The target, a Mutator family transposase, has the sequence: MNTADEDRAIGEVVERLAKAFPNVGVDKVAQVVSDTRPEFADVPIRDFVPLFVERGAKQRLRELA

The starting design, a 93-residue minibinder, has the sequence: SDEIRDLIIEFMREIKKSDGDPEKLRKLIDKFEKRFSELRDNSDDYLREAAKILLNVLKRFIKENEKEISSSTPEKRRKILKKMLDLFKFALQ

Computed backbone of the complex, before any changes:
């Protein structure tokens, strides 16, 4: 997975989570995703990063909702 | 449902048993793509995405090993496979 593919997949994570948490708002969802992403900076197979970011961000969003 | 989780775990077990052999891995991909497609829409969206990632990473692993046959050793193959499987275990937590 290249950097452009990873960035696109992270954008899709934001879209899915904004739909799942409509009361939070897309800007806040994007912020939570952005805050979660650095946790996985060193993952050796980058294909997993959007999956791990989505799980981590989703848990944080559940705590806000 | 736990059905997709159990299927992913079975797939990971079979991948490990293949020891990275491209022919065995190719057969496993065909088998599990079919089994995943037979699951109905009650599957967890997160785990459905995990299954897609597993298939895609494995397909790329096979493609890269075929291009570097002379430089690809069994030990190198096993190390990459272990990294992949460890990340999938983390994904299932």
């Amino acid at each position: 997975m290249n950097t452009a593919d990873e960035d696109r997949a992270i954008g899709e994570v934001v879209e899915r989570l904004a739909k799942a948490f409509p009361n939070v708002g897309v800007d806040k969802v994007a912020q939570v995703v952005s805050d979660t992403r650095p946790e996985f900076a060193d993952v050796p197979i980058r294909d997993f990063v959007p999956l791990f970011v989505e799980r981590g961000a989703k848990q944080r969003l559940r705590e806000l909702a | 449902s736990d059905e997709i989780r159990d299927l992913i775990i079975e797939f990971m077990r079979e991948i490990k048993k293949s020891d990275g052999d491209p022919e065995k891995l190719r057969k496993l991909i065909d088998k599990f793509e079919k089994r995943f497609s037979e699951l109905r829409d009650n599957s967890d969206d997160y785990l459905r995405e995990a299954a897609k990632i597993l298939l895609n990473v494995l397909k790329r692993f096979i493609k890269e090993n075929e291009k570097e046959i002379s430089s690809s050793t069994p030990e190198k193959r096993r190390k990459i496979l272990k990294k992949m499987l460890d990340l999938f275990k983390f994904a299932l937590q």

The site is a hydrophobic patch formed by the target's helical Phe40, Phe48, Leu51 and Phe52 and its loop residues Val43, Pro44 and Ile45, bordered by its charged Arg16, Asp47, Glu54 and Arg55. The binder meets it with helix 3, through positions 46 to 60, and with helix 4 and the tail that follows. All structures and binding outcomes here are computed predictions, and none comes from an assay. Each candidate edits the best binder design so far and is compared with it.

The first candidate has leucine in place of Gln93 and is predicted to bind far more tightly. At the binder's tail, glutamine's backbone hydrogen bond with target Arg55 gives way to a glancing contact. Binder Tyr46 meanwhile gains a hydrogen bond to the backbone of target Leu51 and contact with target Glu54. The benefit may be indirect, as the local contacts do not explain its size. Leu93 is carried forward.

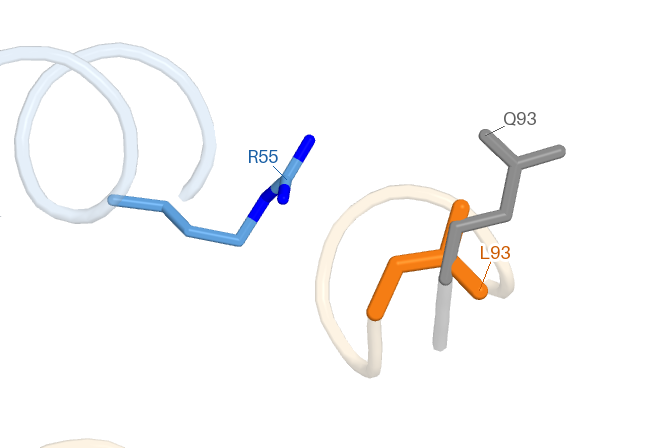
Leucine in place of Gln93 near target Arg55, with the old side chain gray, the new one orange and the target blue. The close-ups each come from a single predicted structure, whose polar contacts are dashed; only those that persist from model to model count as bonds in the text.

In the model, leucine in place of Ala91 renders the binder less sticky toward the target. The larger helix 4 side chain adds target Phe48 to its contacts with Leu51 and Phe52, but binder Tyr46 loses its new hydrogen bond, and contacts with target Pro44 and Phe40 disappear. The bulk may unsettle this version of the interface, and alanine stays.

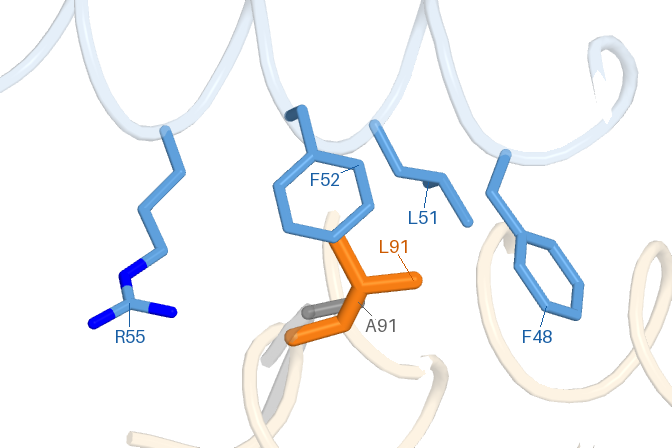
Leucine in place of Ala91, with target Phe48, Leu51, Phe52 and Arg55.

Arginine in place of Glu49, threonine in place of Lys83 and valine in place of Phe88 are together predicted to strengthen binding. On helix 3, Glu49 lies near the like-charged target Glu12, whereas arginine forms a salt bridge with target Glu54 and rests against target Arg16 despite their shared charge. On helix 4, Thr83 adds contact with target Ile45, and Val88 keeps target Phe48 but loses Leu51. Better charge pairing plausibly contributes, though this candidate cannot separate the edits. All three are kept.

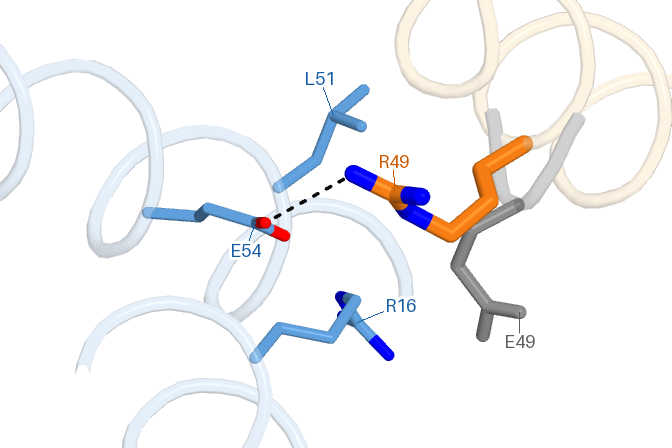
Arginine in place of Glu49, with target Arg16, Leu51 and Glu54.

Tyrosine in place of Phe32 with glycine in place of Ser70 is expected to make binding neither stronger nor weaker. These positions, in helix 2 and a loop, have no lasting contact with the target before or after, which fits the outcome. Neither edit is kept.

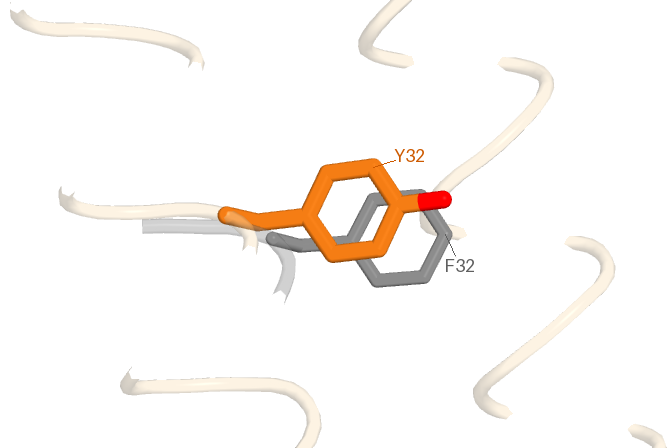
Tyrosine in place of Phe32, with no target residue near enough to draw.

Introducing threonine in place of Ile53 and isoleucine in place of Met84 raises predicted binding. The smaller, more polar Thr53 retains target Asp47, Phe48 and Leu51, while Ile84 settles against target Ile45, which methionine only grazes. Binder Val57 and Ala91 gain contact with target Phe48 and Phe52, respectively, although contacts with target Pro44 and Phe40 are lost at other positions. Compact, branched side chains may help both helices seat on the patch. Both edits are carried forward.

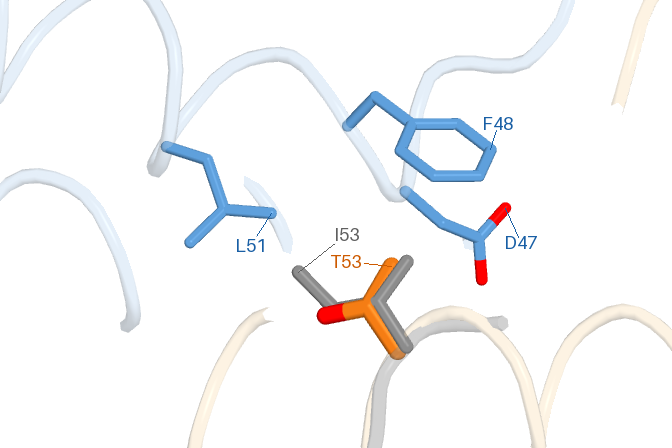
Threonine in place of Ile53, with target Asp47, Phe48 and Leu51.

The candidate with valine in place of Ile84 and alanine in place of Leu92 is predicted to bind about as tightly as the best design so far. Valine, branched like isoleucine, preserves contact with target Ile45, and alanine gives up only a faint contact with target Arg55. Both trims appear tolerated, but neither is adopted.

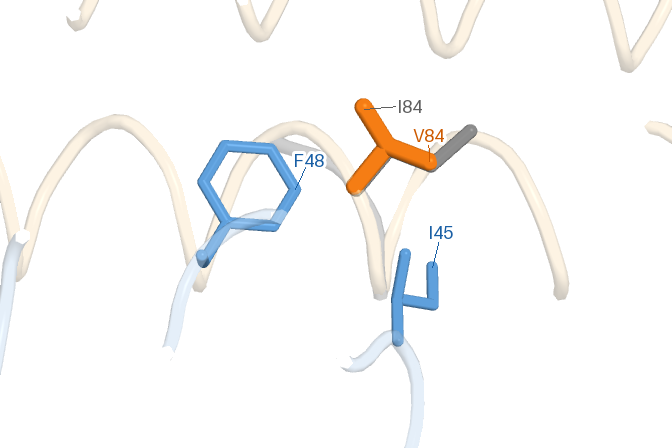
Valine in place of Ile84, with target Ile45 and Phe48.

As modelled, aspartate in place of Tyr46, isoleucine in place of Arg49 and methionine in place of Ile84 render the binder far less sticky. Asp46 trades aromatic packing against target Leu51 and Arg55 for a salt bridge with target Lys58. Ile49 reaches target Leu51 but cannot pair with Glu54, and Met84 only skims target Ile45. Binder Ala50 and Thr53 also lose target Leu51. The new salt bridge apparently cannot offset these combined losses, and the edits are dropped.

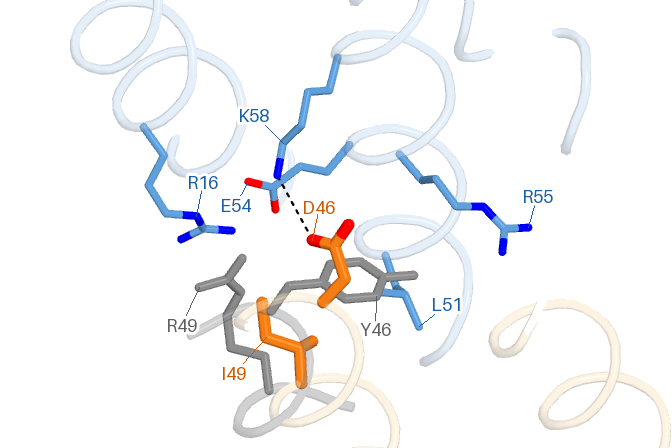
Aspartate in place of Tyr46 and isoleucine in place of Arg49, with target Arg16, Leu51, Glu54, Arg55 and Lys58.

Leucine in place of Ala91, now tried on the updated design, is predicted to leave binding essentially unchanged. Leucine again spans target Phe48, Leu51 and Phe52, but this time binder Tyr46 gains the hydrogen bond to target Leu51. Tolerance of bulk here seems to depend on the surrounding residues. Alanine is retained.

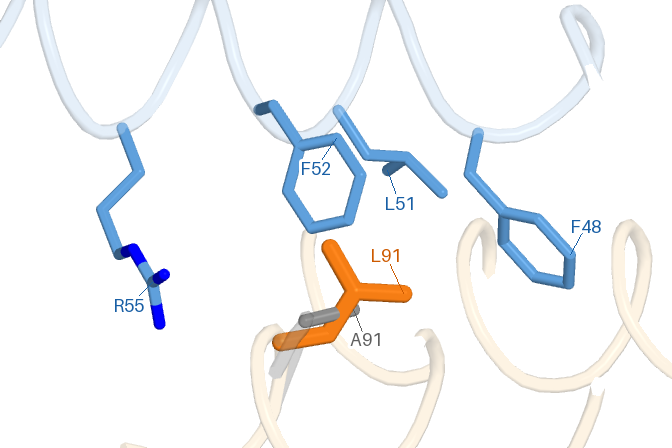
Leucine in place of Ala91, beside target Phe48, Leu51, Phe52 and Arg55.

There is reason to expect that alanine in place of Val57, methionine in place of Leu87 and leucine in place of Val88 make binding weaker. Ala57 scarcely reaches target Ile45, Asp47 and Phe48, all of which valine contacts. Met87 loses target Phe52, while Leu88 keeps target Phe48. Thinner coverage of the hydrophobic patch is a likely cause, though no single edit can be blamed. None is kept.

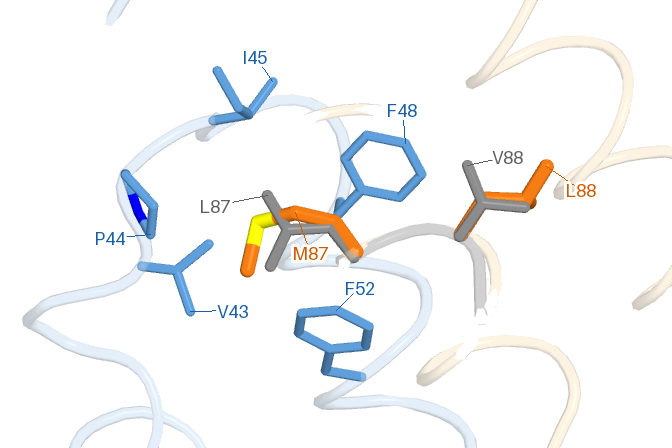
Methionine in place of Leu87 and leucine in place of Val88, with target Val43, Pro44, Ile45, Phe48 and Phe52.

Introducing phenylalanine in place of Tyr46 and glutamine in place of Leu93 leaves predicted binding intact. Phe46 lies against target Leu51, Glu54 and Arg55, suggesting that the ring matters more than the hydroxyl. Gln93 restores its backbone hydrogen bond with target Arg55, and leucine's earlier advantage is not evident in this pairing. The best design so far stands.

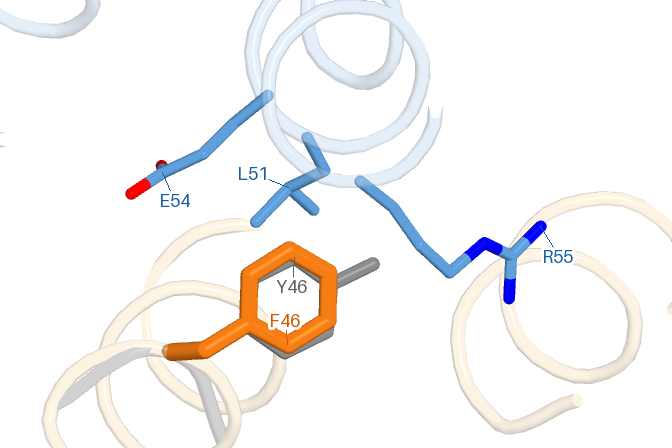
Phenylalanine in place of Tyr46, with target Leu51, Glu54 and Arg55.

The candidate with alanine in place of Arg49, leucine in place of Ile84 and tryptophan in place of Phe90 is predicted to bind far less tightly. Ala49 loses target Arg16 and the salt bridge with target Glu54. Leu84 adds target Phe48 as binder Val57 loses it, and Trp90 keeps phenylalanine's contacts with target Phe52 and Arg55. The missing salt bridge is the clearest change, but the other edits may share the cost. All are discarded.

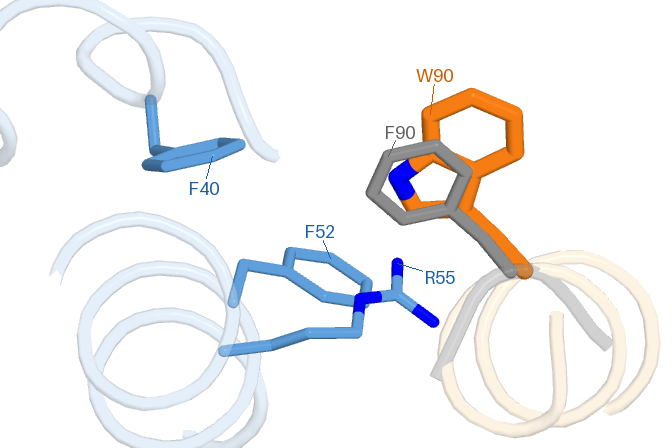
Tryptophan in place of Phe90, with target Phe40, Phe52 and Arg55.

In the model, glutamine in place of Arg49 renders the binder less sticky. Glutamine is polar but uncharged, so it forms no salt bridge with target Glu54, and it only brushes target Arg16 and Leu51. This candidate isolates position 49 and suggests that arginine's charge and reach matter at this edge of the site. Arginine stays.

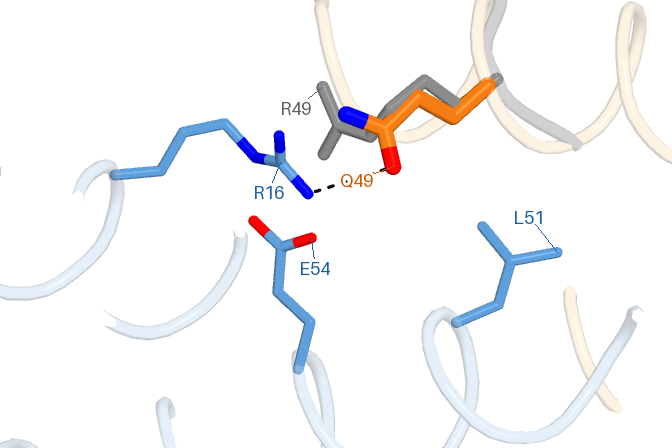
Glutamine in place of Arg49, with target Arg16, Leu51 and Glu54.

Serine in place of Ala91 is predicted to leave binding about the same. Serine keeps target Phe52 and the backbone hydrogen bond with target Arg55, and adds contact with target Leu51. A small polar side chain seems to fit here without advantage, and the edit is not adopted.

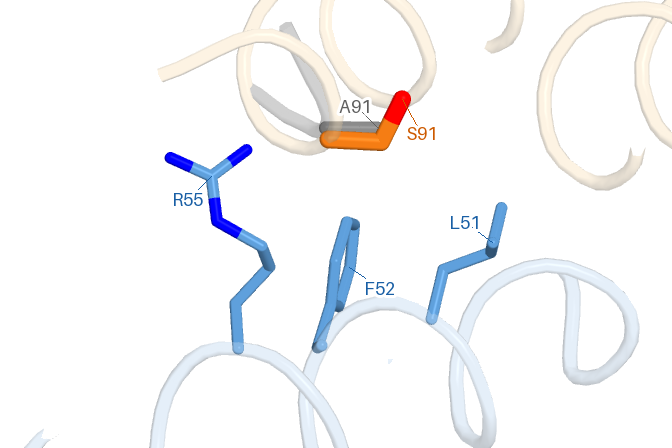
Serine in place of Ala91, with target Leu51, Phe52 and Arg55.

Methionine in place of Thr53 is expected to make binding weaker. Methionine keeps target Asp47 and Leu51 but loses Phe48, and binder Val57, a helical turn away, loses target Ile45 and Phe48. The longer side chain may hold this stretch of helix 3 off the patch. Threonine is retained.

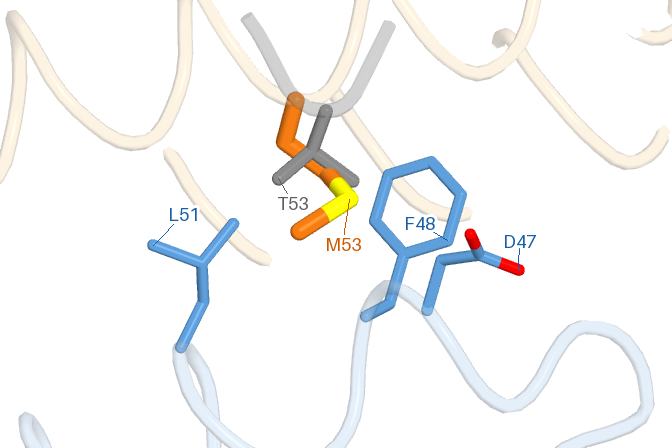
Methionine in place of Thr53, with target Asp47, Phe48 and Leu51.

Introducing isoleucine in place of Thr83 leaves computed binding much as it is. Both branched side chains rest against target Ile45, so threonine's hydroxyl appears dispensable. Binder Phe90 regains target Phe40 without evident benefit, and the edit is not kept.

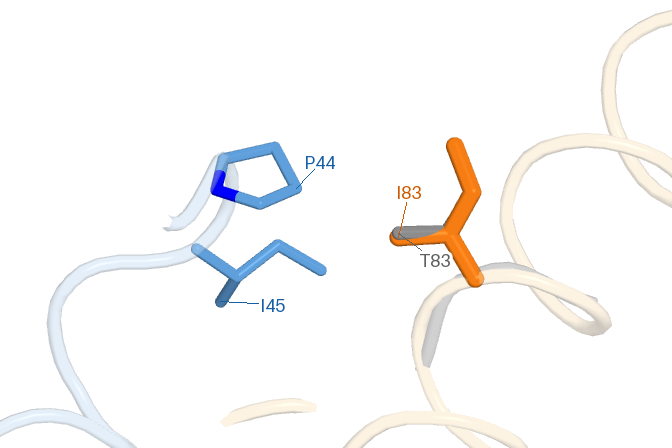
Isoleucine in place of Thr83, with target Pro44 and Ile45.

The candidate with tyrosine in place of Arg49, leucine in place of Ala50 and phenylalanine in place of Leu93 is predicted to bind less tightly. Tyr49 exchanges the salt bridge with target Glu54 for contact with target Pro50 and Leu51. Leu50 adds target Phe48, Phe93 remains marginal at target Arg55, and binder Leu87 loses target Val43 and Pro44. The added hydrophobic contact seems not to repay these losses, and the edits are dropped.

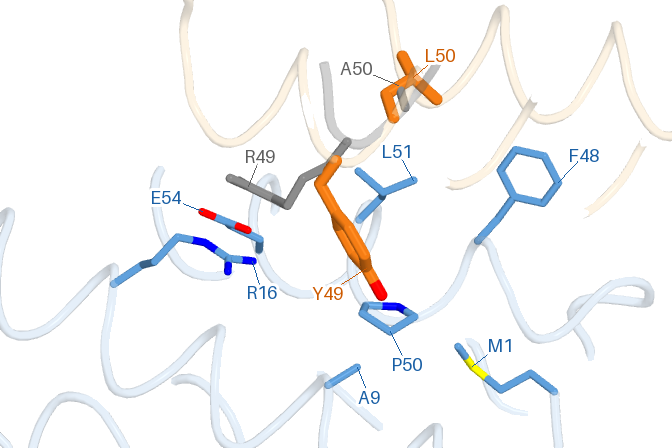
Tyrosine in place of Arg49 and leucine in place of Ala50, with target residues including Arg16, Phe48, Pro50, Leu51 and Glu54.

As modelled, arginine in place of Ala91 and phenylalanine in place of Leu93 render the binder less sticky. Arg91 keeps target Phe52 but loses its backbone hydrogen bond with target Arg55, while Phe93 gains one. Binder Phe90 also loses target Phe52. A long, charged side chain may suit this aromatic surface poorly, although its effect is not isolated. Neither edit is kept.

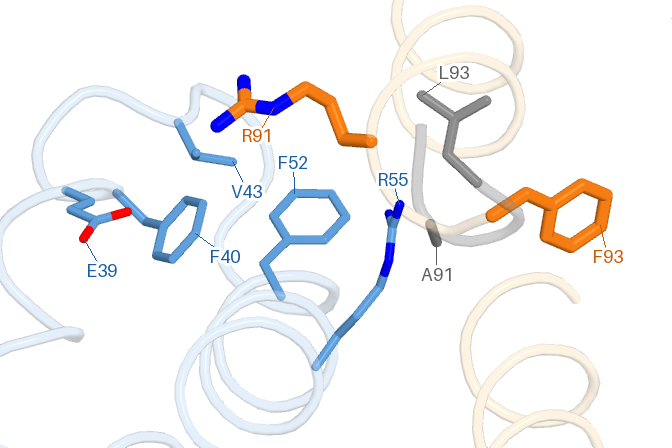
Arginine in place of Ala91 and phenylalanine in place of Leu93, with the old binder overlaid on the new pose near target Glu39, Phe40, Val43, Phe52 and Arg55.

Phenylalanine in place of Tyr46 and leucine in place of Ala91 are together predicted to leave binding roughly unchanged. Phe46 adds target Glu54 and Leu91 adds target Phe48 and Leu51, while binder Ala50 loses target Leu51. Broader contact again brings no predicted gain, and the best design so far stands.

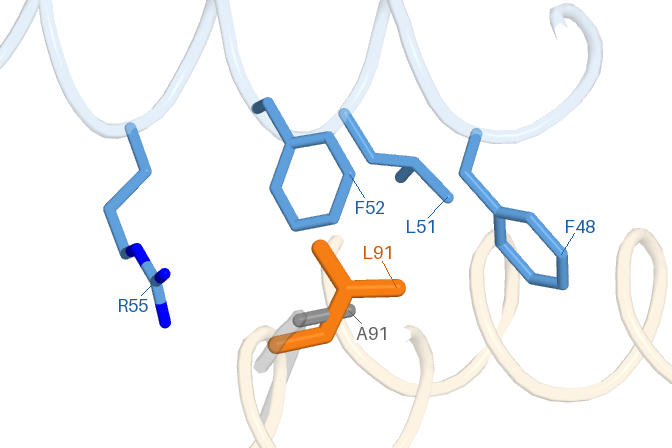
Leucine in place of Ala91, near target Phe48, Leu51, Phe52 and Arg55.

There is reason to expect that asparagine in place of Phe90 makes binding neither stronger nor weaker. Asparagine keeps target Phe52 and the backbone hydrogen bond with target Arg55, and adds a side-chain hydrogen bond to that arginine as binder Ala91 loses its own bond there. The polar contact may compensate for the missing ring. Phenylalanine stays.

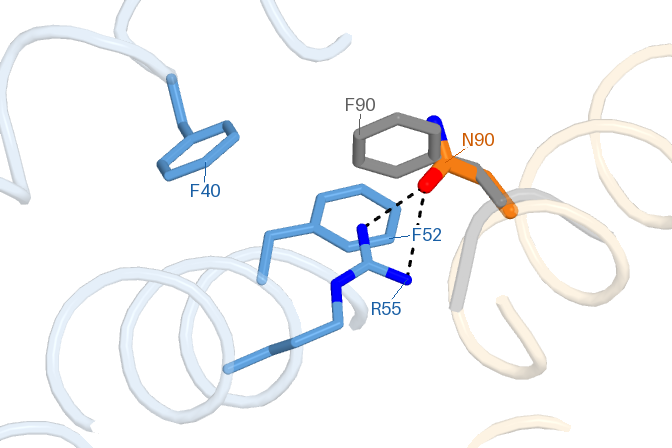
Asparagine in place of Phe90, with target Phe40, Phe52 and Arg55.

The best design overall carries Arg49, Thr53, Thr83, Ile84, Val88 and Leu93, and is predicted to bind far more strongly than the starting design, through a confidently modelled interface. Its sequence is: SDEIRDLIIEFMREIKKSDGDPEKLRKLIDKFEKRFSELRDNSDDYLRRAAKTLLNVLKRFIKENEKEISSSTPEKRRKILKTILDLVKFALL

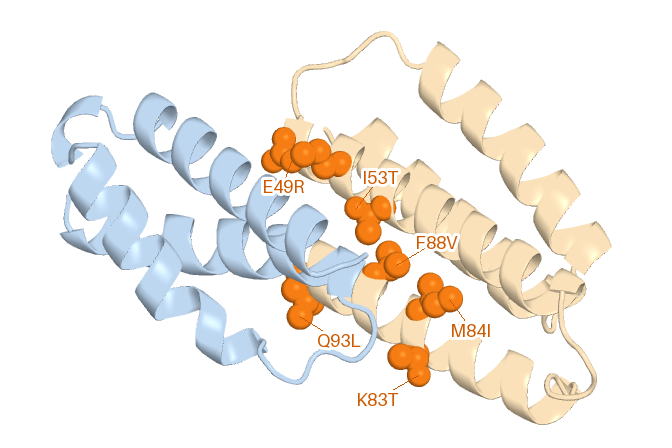
The final complex, with the target pale blue, the binder pale orange and the side chains that differ from the start as orange spheres.

Against this target, the predictions favor closely fitted coverage of the hydrophobic patch with complementary charges at its rim. On binder helix 3, they favor arginine at 49 to pair with target Glu54, an aromatic ring at 46 against target Leu51 and Arg55, and compact threonine at 53 and valine at 57 over target Phe48. Binder Arg60 forms a salt bridge with target Asp47, though no candidate tests it. On helix 4, the favored designs have isoleucine or valine at 84 against target Ile45, valine at 88 against target Phe48, and leucine at 87 spanning the target's loop and Phe52. Several of these preferences rest on combined edits.

Binder positions 83, 90 and 91 are more permissive, accepting isoleucine, asparagine and serine, respectively, and the large predicted benefit of leucine at 93 may depend on context. The predictions argue against removing the charge at binder position 49 or placing a long side chain at 53 and, less certainly, against aspartate at 46, alanine at 57 or arginine at 91. They give no reason to add bulk merely to touch more of the target.